Reading a binder interface, one candidate at a time

Target, a RING-type domain-containing protein from Bdelloidea: MFDDSETVVWLKANTKSCPKCKVNIEKNGGCNHMTCGHCCHEFCWLYFGKWSTHSECNRFDENQITDALQNEYALALSRYVHYYDRFYNHQYSFDLETKLFENIRQKFIHNEQQLSKNDTQTIEKAFSVLLSCRQTLIYTYPFAYYLVKNNQSIVFEENQADLEKTCGELSRFLEQDLTKELVLNNIKRILIEKYQYCDSRKDVLLKHVKEGYTNDYWQYHEEAIINSNKKV
Starting binder, a minibinder of 84 residues: MSSDSDIEDFFKYNSSEVEKIKKLLAKAIDSSDDDDDKEEVEELLKEAVEELSDISDDDEDVSKVRFPGKFFLLLPQLFLQSLN

The two are predicted to dock like this:
């Protein structure tokens, strides 16, 4: 019986215990690079391991699950959970980053800080690119869930990991107080470099996906998913 | 800007169903050392897969198990709309 799960789901999705000191941490920004406010431990929100040794965590690791459970039902459920959690995480980051942008825009409108038109346009472009990259990443996880592993899916997941990393870095820079001219002047060049790279990597990923649809080289799990609408 | 119902329809089950699955998987790990608990947990895992999928035939290959999403056929349109 799985009753009372809504409260637990909110806690599991949006609040986690620091892996080092166990204090509760709420994810308040879009980036998965977390720093515990109590013990300063740096970790990945998704992988939950130490940030300094973290490279990528988008791929599902069948070998670790197989070793622990030795059960095909558990493997199927674990794969689903893996891709769902990452899909949800990017949706949650998208929502947080949208609210952050709106908050910053309201501060400009109410003239609490006056920035130049070029600076305002830089911030707006950076958020536009960030949110577009988040939307792309959101869709990459249901897409990848259905893919059969082959050379093309490996390249796709490499491109996904690179976009995810770069998107997180851009998100982290945008968490600074951009309404202060000194802060913005210090990071403006880096913001431009980051959002240009993000946009470029998004285009690379999307072109690869389009190429695979055009040339019919995506393979899916399986005929059962596609054909179920016909049999049911 | 956000359409939660559109996004969650790519995966059939919401966050509360996923948390139920996570609890079951955690139980499976804890019981792996006891043969009687292992059989009980395996039956619960099989029941969970059958309840959450449209596969009800014991002869079907579990490696083909799918947890359908409503918008899978629309994914190319939605996924690629920002390319142009």
């Amino acid at each position: 019986m799985f009753d009372d799960s809504e409260t637990v789901v909110w806690l599991k999705a949006n609040t986690k215990s620091c892996p080092k000191c166990k204090v509760n941490i709420e994810k308040n920004g879009g980036c998965n690079h977390m720093t515990c406010g109590h013990c300063c431990h740096e970790f990945c929100w998704l992988y939950f391991g130490k940030w300094s040794t973290h490279s990528e965590c988008n791929r599902f690791d069948e070998n670790q699950i197989t070793d622990a459970l030795q059960n095909e039902y558990a493997l199927a459920l674990s794969r689903y959970v893996h891709y769902y959690d990452r899909f949800y995480n990017h949706q949650y980051s998208f929502d947080l980053e949208t609210k952050l942008f709106e908050n910053i825009r309201q501060k400009f409108i109410h003239n609490e800080q006056q920035l130049s038109k070029n600076d305002t346009q830089t911030i707006e472009k950076a958020f536009s690119v960030l949110l577009s990259c988040r939307q792309t990443l959101i869709y990459t996880y249901p897409f990848a869930y259905y893919l059969v592993k082959n050379n093309q899916s490996i390249v796709f997941e490499e491109n996904q990991a690179d976009l995810e990393k770069t998107c997180g870095e851009l998100s982290r820079f945008l968490e600074q107080d951009l309404t202060k001219e000194l802060v913005l002047n210090n990071i403006k060049r880096i913001l431009i470099e980051k959002y240009q790279y993000c946009d470029s990597r998004k285009d690379v990923l999307l072109k690869h996906v389009k190429e695979g649809y055009t040339n019919d080289y995506w393979q899916y799990h399986e005929e059962a998913i596609i054909n179920s609408n016909k049999k049911v | 800007m956000s359409s939660d119902s559109d996004i969650e329809d790519f995966f059939k089950y919401n966050s509360s169903e996923v948390e139920k699955i996570k609890k079951l998987l955690a139980k499976a790990i804890d019981s792996s050392d006891d043969d009687d608990d292992k059989e009980e947990v395996e039956e619960l895992l099989k029941e969970a897969v059958e309840e959450l999928s449209d596969i009800s035939d014991d002869d079907e290959d579990v490696s083909k198990v799918r947890f359908p999403g409503k918008f899978f056929l629309l994914l190319p349109q939605l996924f690629l709309q920002s390319l142009n």

Tyr80 of the target sits in a helix, with target Tyr83, Tyr84 and Phe87 close by, and together they make an unusually aromatic surface. In the starting model, binder Phe11, on helix 1, lies against all four, while binder Phe67, in a loop, also touches Tyr80. To one side, target Leu69, Ala74 and Leu77 form a greasy strip facing binder helices 1 and 2. To the other, target Tyr139 and Phe143 face binder helix 3. All structures and outcomes here are computed, not measured, and the predictions may be mistaken. Each candidate is compared with the parent, the best design so far, and replaces it only if predicted to bind better.

1. Problem: Do I21S, I29A and L80E together leave the predicted binding affinity of the binder intact? Solution: Yes, affinity is predicted to stay about the same, and the parent is kept. On helix 1, Ile21 touches target Leu77 and Val81; the small, polar Ser21 keeps only Leu77. Ala29 still meets target Leu69, as Ile29 did. Position 80, on helix 3, has no steady target contact before or after. The pose shifts, and binder Glu42 gains target Tyr73 while Val49 loses Leu77. The modest trimming may simply be absorbed by this shift.

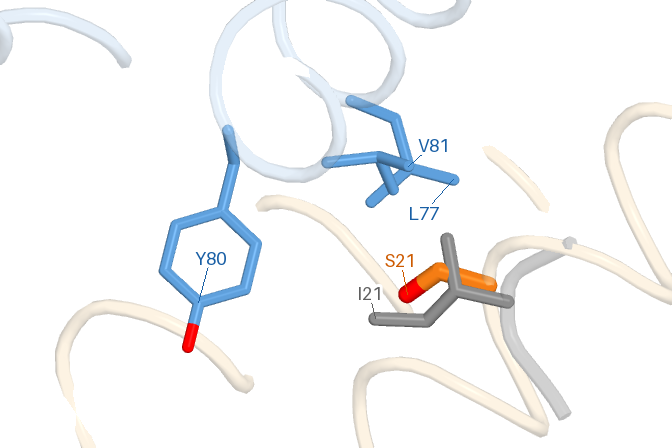
Close-up of I21S, with the old side chain in gray, the new one in orange and target Leu77, Tyr80 and Val81 in blue. Only one of the repeated predictions is pictured each time, with dashes for its possible hydrogen bonds; the text goes by what most predictions agree on, which may be fewer bonds.

2. Problem: Could you say whether F11K, L25Y and V62D are a favourable change for binding the target? Solution: No, strongly unfavourable by prediction, so the parent stays. The model no longer places this binder reliably, so there are no new contacts to read. In the parent, Phe11 sits among target Tyr80, Tyr83, Tyr84, Phe87, Pro142 and Tyr145, Leu25 covers Ala74, Leu77 and Ser78, and Val62 touches Glu72 and Tyr73. A charged lysine probably suits that aromatic setting poorly, and Asp62 would bring negative charge near target Glu72. The three mutations can't be told apart.

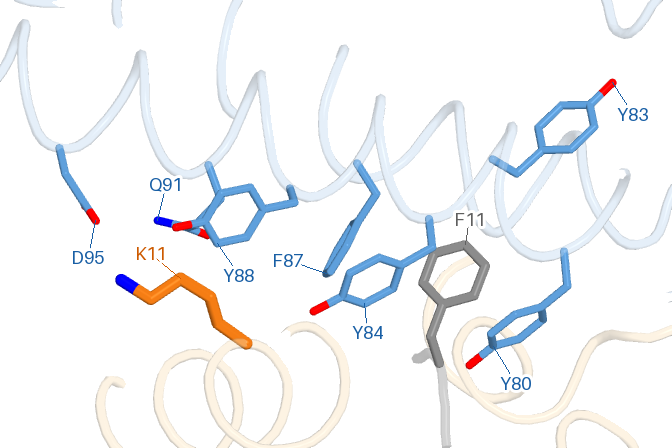
Close-up of F11K, laid onto the earlier design's pose, near target Tyr80, Tyr83, Tyr84 and Phe87.

3. Problem: Hey, F10W with E42L: good idea or bad idea for binding? Solution: Neither, really; predicted binding holds steady and the parent stays. On helix 1, Phe10 rests on target Tyr139 and Pro142. Trp10 keeps Pro142 but trades Tyr139 for Tyr84 and Phe87. On helix 2, Glu42 only grazes target Asn71 and Tyr73, whereas Leu42 settles on Tyr73. Swapping one aromatic side chain for another probably preserves much of the same character.

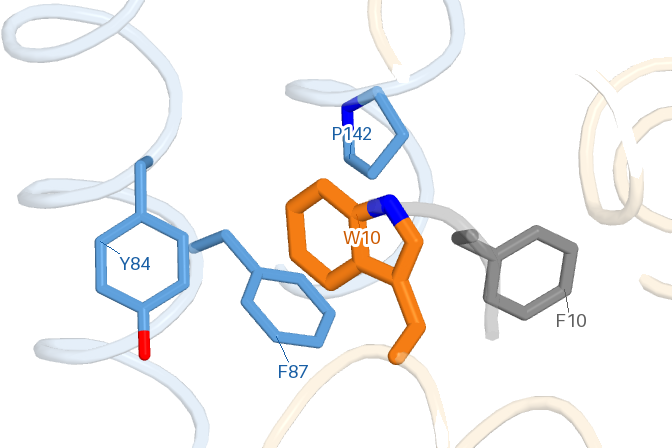
Close-up of F10W, with the old binder laid onto the new pose, near target Tyr84, Phe87 and Pro142.

4. Problem: What are V49G and N84D likely to do to binding? Solution: Likely nothing, according to the prediction, and the parent is kept. Val49, on helix 2, lies against target Tyr73 and Leu77; Gly49, with no side chain, hardly reaches either. Position 84, at the binder's tail, has no steady contact in either version. As the pose shifts, neighbouring Glu50 gains a hydrogen bond and packing with Tyr73, which may make up for the loss.

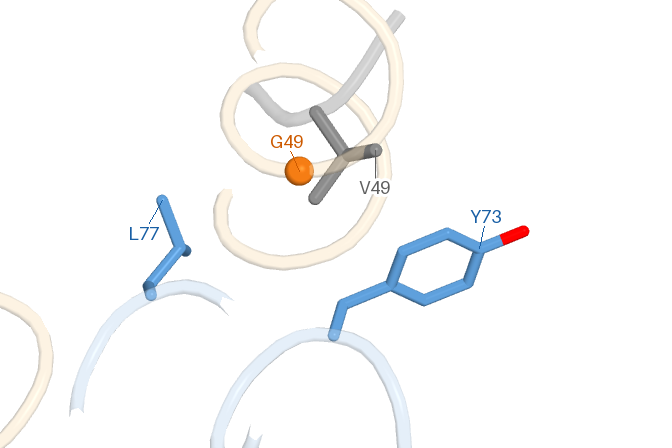
Close-up of V49G, near target Tyr73 and Leu77.

5. Problem: I would like to ask, if you don't mind, whether S15V, L25R and F67Y are bad news for the binding of the binder. Solution: Yes, very bad news by prediction, and the parent stays. Again the model finds no dependable placement. In the parent, the backbone of Ser15 hydrogen-bonds to target Tyr84, Leu25 covers Ala74, Leu77 and Ser78, and Phe67 touches Tyr80 while its backbone bonds to Tyr146. Putting a charged arginine against the greasy strip is a plausible cause, but the mutations arrive together, so none can be singled out.

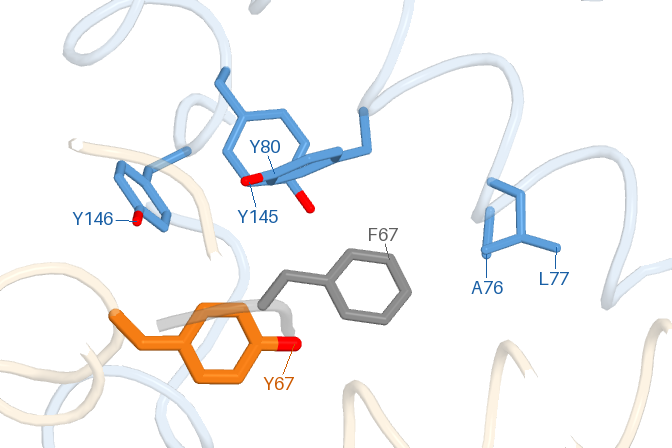
Close-up of F67Y, laid onto the earlier design's pose, near target Ala76, Leu77, Tyr80, Tyr145 and Tyr146.

6. Problem: What happens to binding if we go with D4N, F67L and L75F? Solution: Nothing much; it is predicted to be roughly unchanged, and the parent is kept. On helix 1, Asn4 gains a hydrogen bond to target Gln91 that Asp4 lacked. Leu67 loses the loop's contacts with Tyr80 and Tyr146. On helix 3, Phe75 keeps target Tyr139 but gives up Phe143. The pose shifts, and the new hydrogen bond may offset some of what is lost.

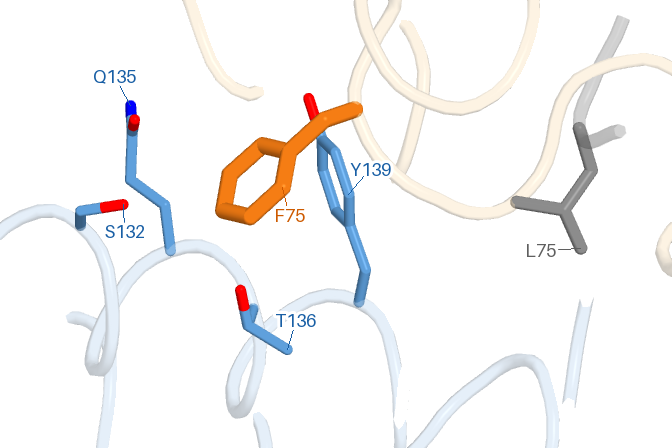
Close-up of L75F, with the old binder laid onto the new pose, near target Ser132, Gln135, Thr136 and Tyr139.

7. Problem: Does the trio I7G, K46M and L78I leave predicted affinity intact? Solution: Yes, it is expected to hold, and the parent stays. Ile7, on helix 1, touches target Phe87, Gln91, Ile138 and Tyr139; Gly7 has no side chain and touches nothing steadily. Met46, on helix 2, still covers Tyr73 as Lys46 did, and Ile78, on helix 3, only brushes Tyr139. The pose shifts and binder Leu75 gains target Pro142, a small gain that doesn't fully explain why so much loss costs so little.

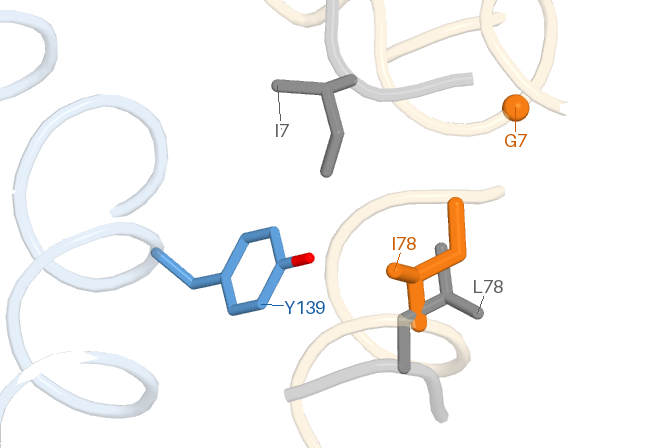
Close-up of I7G and L78I, with the old binder laid onto the new pose, near target Tyr139.

8. Problem: Would you say that K46V and F67H are a favourable change for binding? Solution: Neutral by prediction, neither favourable nor harmful, so the parent is kept. Val46 still rests on target Tyr73, so the lysine's charge doesn't seem essential there. His67 leaves Tyr80 and Tyr146 and only grazes target Glu222 as the pose shifts. In this parent, Phe67 has just one side-chain partner, Tyr80, which may be why losing it matters little.

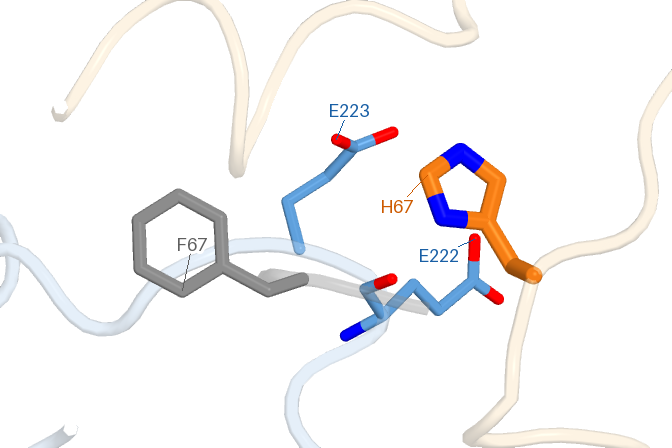
Close-up of F67H, with the old binder laid onto the new pose, near target Glu222 and Glu223.

9. Problem: S2T, E19R and L24H: a good idea or a bad one? Solution: A bad idea; binding is predicted to drop, and the parent stays. Positions 2 and 24 have no steady target contact before or after. Glu19, on helix 1, barely meets target Val9. Arg19 forms a salt bridge with target Asp4 but also lies against target Lys12, which carries the same charge. That repulsion may cancel the salt bridge's benefit, though the drop can't be pinned on one mutation.

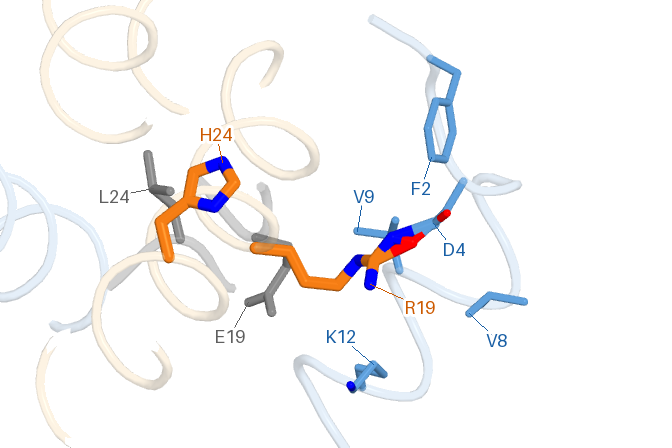
Close-up of E19R and L24H, near target Phe2, Asp4, Val8, Val9 and Lys12.

10. Problem: What is the combination I21L, A28F and F67Y likely to do? Solution: Likely nothing; the prediction is about level with the parent, which is kept. Leu21 holds target Leu77 but loses Val81. Ala28, near the end of helix 1, hardly meets target Leu69, while the larger Phe28 reaches Leu69, Asn71 and Ala74. Tyr67 ends up with no steady contact after the pose shifts. The gains at 28 may balance the losses at 21 and 67.

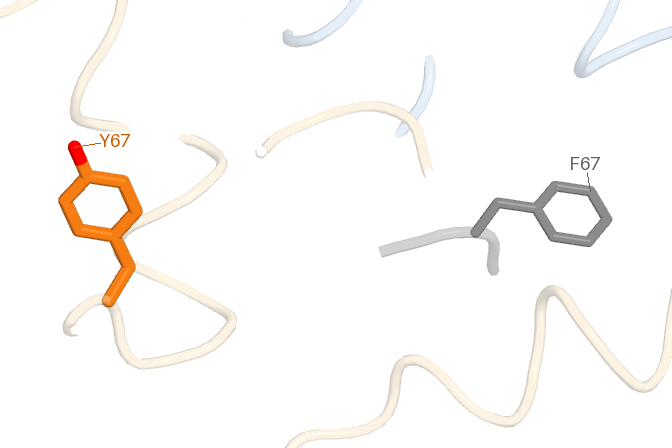
Close-up of F67Y, with the old binder laid onto the new pose and no target residue close enough to be drawn.

11. Problem: Might F10M, I21V and L45F be bad news for binding? Solution: Yes, predicted binding gets worse, and the parent stays. Yet the contacts look richer: Met10 adds target Phe87 to Tyr139 and Pro142, Val21 keeps Leu77 and Val81, and Phe45, on helix 2, extends from Ala74 to Leu69, Tyr73 and Leu77. Elsewhere, binder Leu25 loses Leu77, and binder Arg66 comes near target Arg79, a like charge. That repulsion may contribute, but the contacts don't settle the matter.

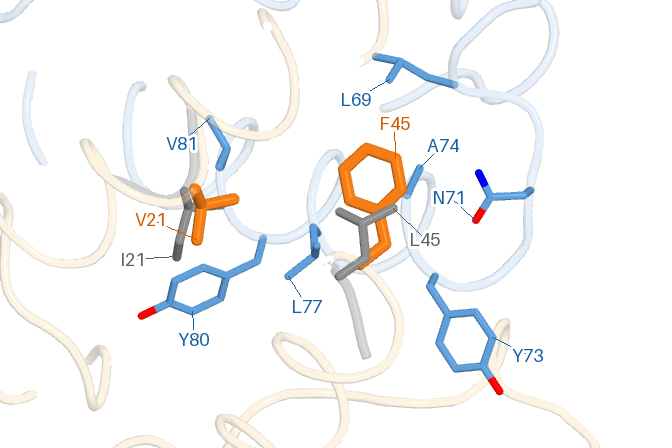
Close-up of L45F and I21V, near target Leu69, Tyr73, Ala74, Leu77 and Val81.

12. Problem: What happens if we go with E42Q, L52E and K64Y? Solution: Nothing really; predicted binding is roughly unchanged, and the parent is kept. Gln42 still only grazes target Asn71 and Tyr73, and Glu52 loses the faint touch Leu52 had on Leu77. In the loop, Tyr64 gains target Tyr145 and His221, including a hydrogen bond to the backbone of His221. Binder Ile29, Asp61 and Phe71 gain contacts too as the pose shifts. Why these additions bring no predicted benefit isn't clear from the contacts.

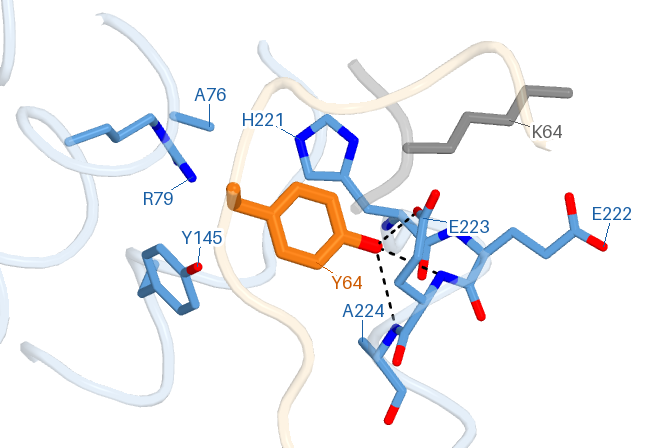
Close-up of K64Y, with the old binder laid onto the new pose, near target Tyr145, His221 and Glu223.

13. Problem: Is affinity left intact by I7V, E17H and A28L? Solution: No, affinity is predicted to increase, and this candidate becomes the new parent with all three mutations. Val7 keeps target Gln91 and Tyr139 but drops Phe87 and Ile138. Position 17 has no steady contact either way. Leu28 packs firmly against target Leu69, where Ala28 hardly did. The pose also shifts: binder Phe71 gains Phe87 and Pro142, and Phe72 gains Phe143, while Leu25 loses Leu77. The added nonpolar contact probably helps, but no single mutation can claim the gain.

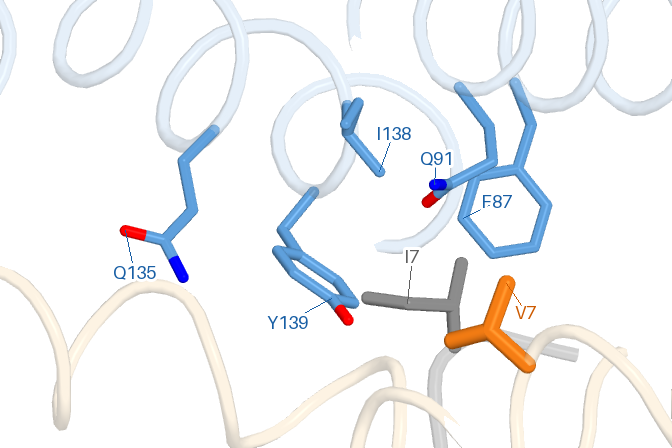
Close-up of I7V, near target Phe87, Gln91, Gln135, Ile138 and Tyr139.

14. Problem: Sorry to bother you, but are V49I and F67M favourable on this new parent? Solution: No, unfavourable by prediction, so the parent stays. Ile49 keeps target Tyr73 and Leu77. Phe67 now has far more to lose than in the starting design: it lies among Tyr80, Tyr83, Tyr84, Phe87, Pro142, Tyr145 and Tyr146, and its backbone bonds to Tyr146. Met67 keeps only Tyr146. Losing an aromatic ring from an aromatic pocket is a likely reason, though V49I came along.

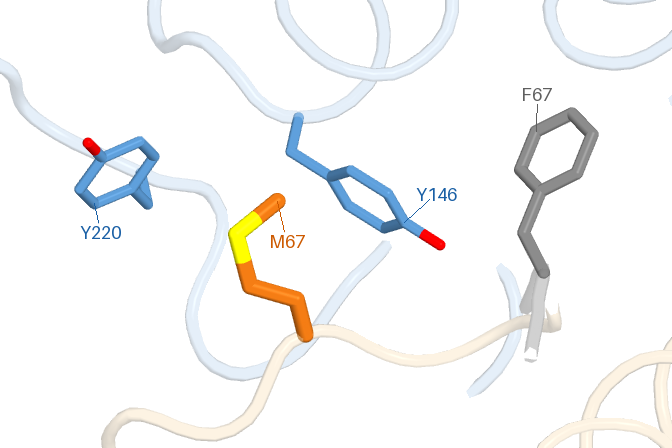
Close-up of F67M, with the old binder laid onto the new pose, near target Tyr146 and Tyr220.

15. Problem: Then F67M again, now with L80K: good or bad? Solution: A bad idea; predicted binding drops, and the parent is kept. Met67 leaves the whole aromatic pocket and meets only target Tyr220. Lys80, on helix 3, barely reaches Gln135. Binder Ile21 gains Tyr80 and Leu25 gains Leu77, but Val7 and Phe11 both lose Gln91, and Phe71 loses Phe87. The lost aromatic packing again seems a likely cause, with L80K's share unknown.

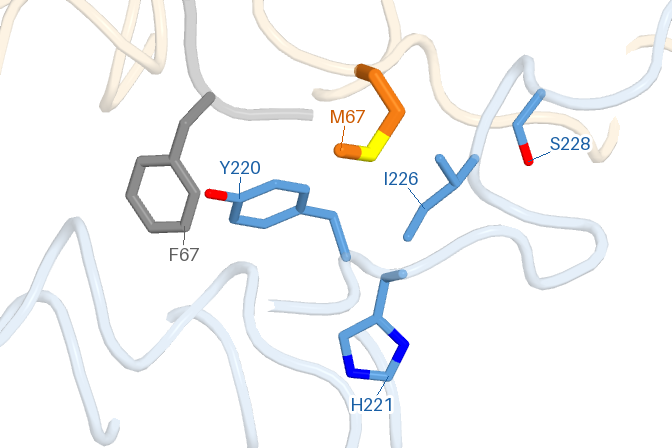
Close-up of F67M, with the old binder laid onto the new pose, near target Tyr220, His221, Ile226 and Ser228.

16. Problem: What are F11I and P68L likely to do to binding? Solution: Likely enhance it, by a large predicted margin, so this candidate replaces the parent. Phe11 touches target Trp10, Tyr84, Phe87, Tyr88 and Gln91; the smaller Ile11 keeps Phe87 and Tyr88. In the loop, Pro68 has no steady contact, while Leu68 packs against target Ala76, Leu77 and Tyr80, and its backbone hydrogen-bonds to Tyr145. Binder Asn14 also gains a hydrogen bond to Tyr80, though Phe67 moves off Tyr80, Tyr83 and Tyr84. Leu68's new nonpolar contact is a likely contributor, but the two mutations are not separated.

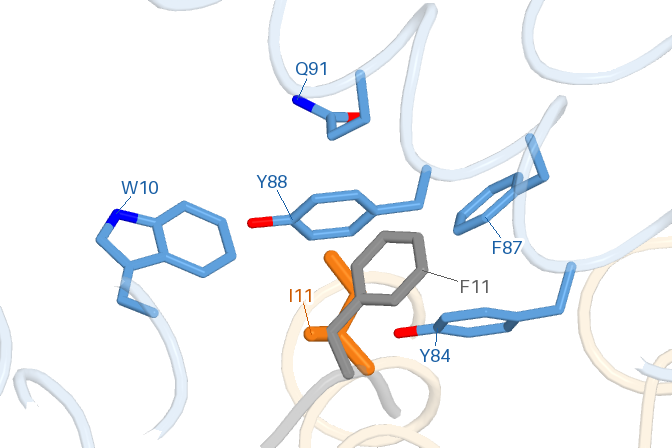
Close-up of F11I, near target Trp10, Tyr84, Phe87, Tyr88 and Gln91.

This last candidate is the overall best, predicted to bind far better than the start. It carries I7V, F11I, E17H, A28L and P68L: MSSDSDVEDFIKYNSSHVEKIKKLLAKLIDSSDDDDDKEEVEELLKEAVEELSDISDDDEDVSKVRFLGKFFLLLPQLFLQSLN

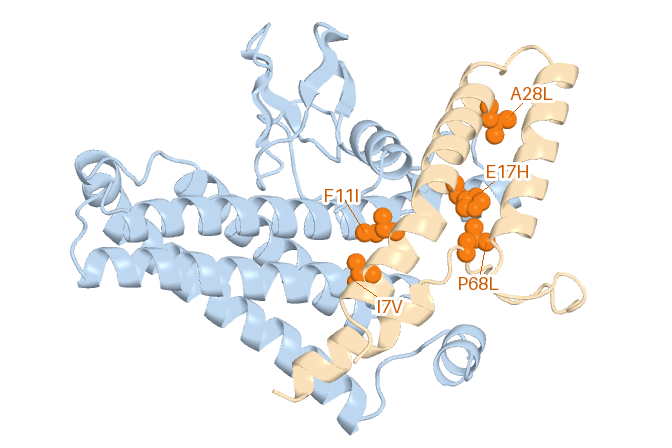
The whole final complex, with the target in pale blue, the binder in pale orange and the side chains that differ from the start as orange spheres.

What does this target want from a binder? The predictions favor nonpolar side chains along its greasy strip: in the final model, binder Leu25, Leu28 and Ile29 meet Leu69, while Leu45, Ala48, Val49 and Leu68 meet Leu77. Both candidates that replaced Leu25, with tyrosine or arginine, fared far worse, so it looks worth keeping, though other mutations came with them.

The aromatic pocket around Tyr80, Tyr83 and Tyr84 favors an aromatic partner. Phe71 fills it in the final model, where Phe67 rests instead on Tyr145, Tyr146 and His221. The value of Phe67 depends on the pose: several replacements were tolerated in the starting design, but methionine was predicted to hurt twice once the phenylalanine was deeply packed. At position 11, isoleucine came with a large gain and lysine with a large loss, which hints at a nonpolar side chain rather than a charged one.

On helix 3, Leu74, Leu75 and Leu78 cover Tyr139, Phe143 and nearby nonpolar residues. Charge seems best kept to places with an opposite partner, as with binder Lys22 and target Asp85, or binder Arg66 and target Glu72. Be wary of positive charge near target Lys12 or Arg79. And don't simply count contacts: L45F came with more of them and a worse prediction.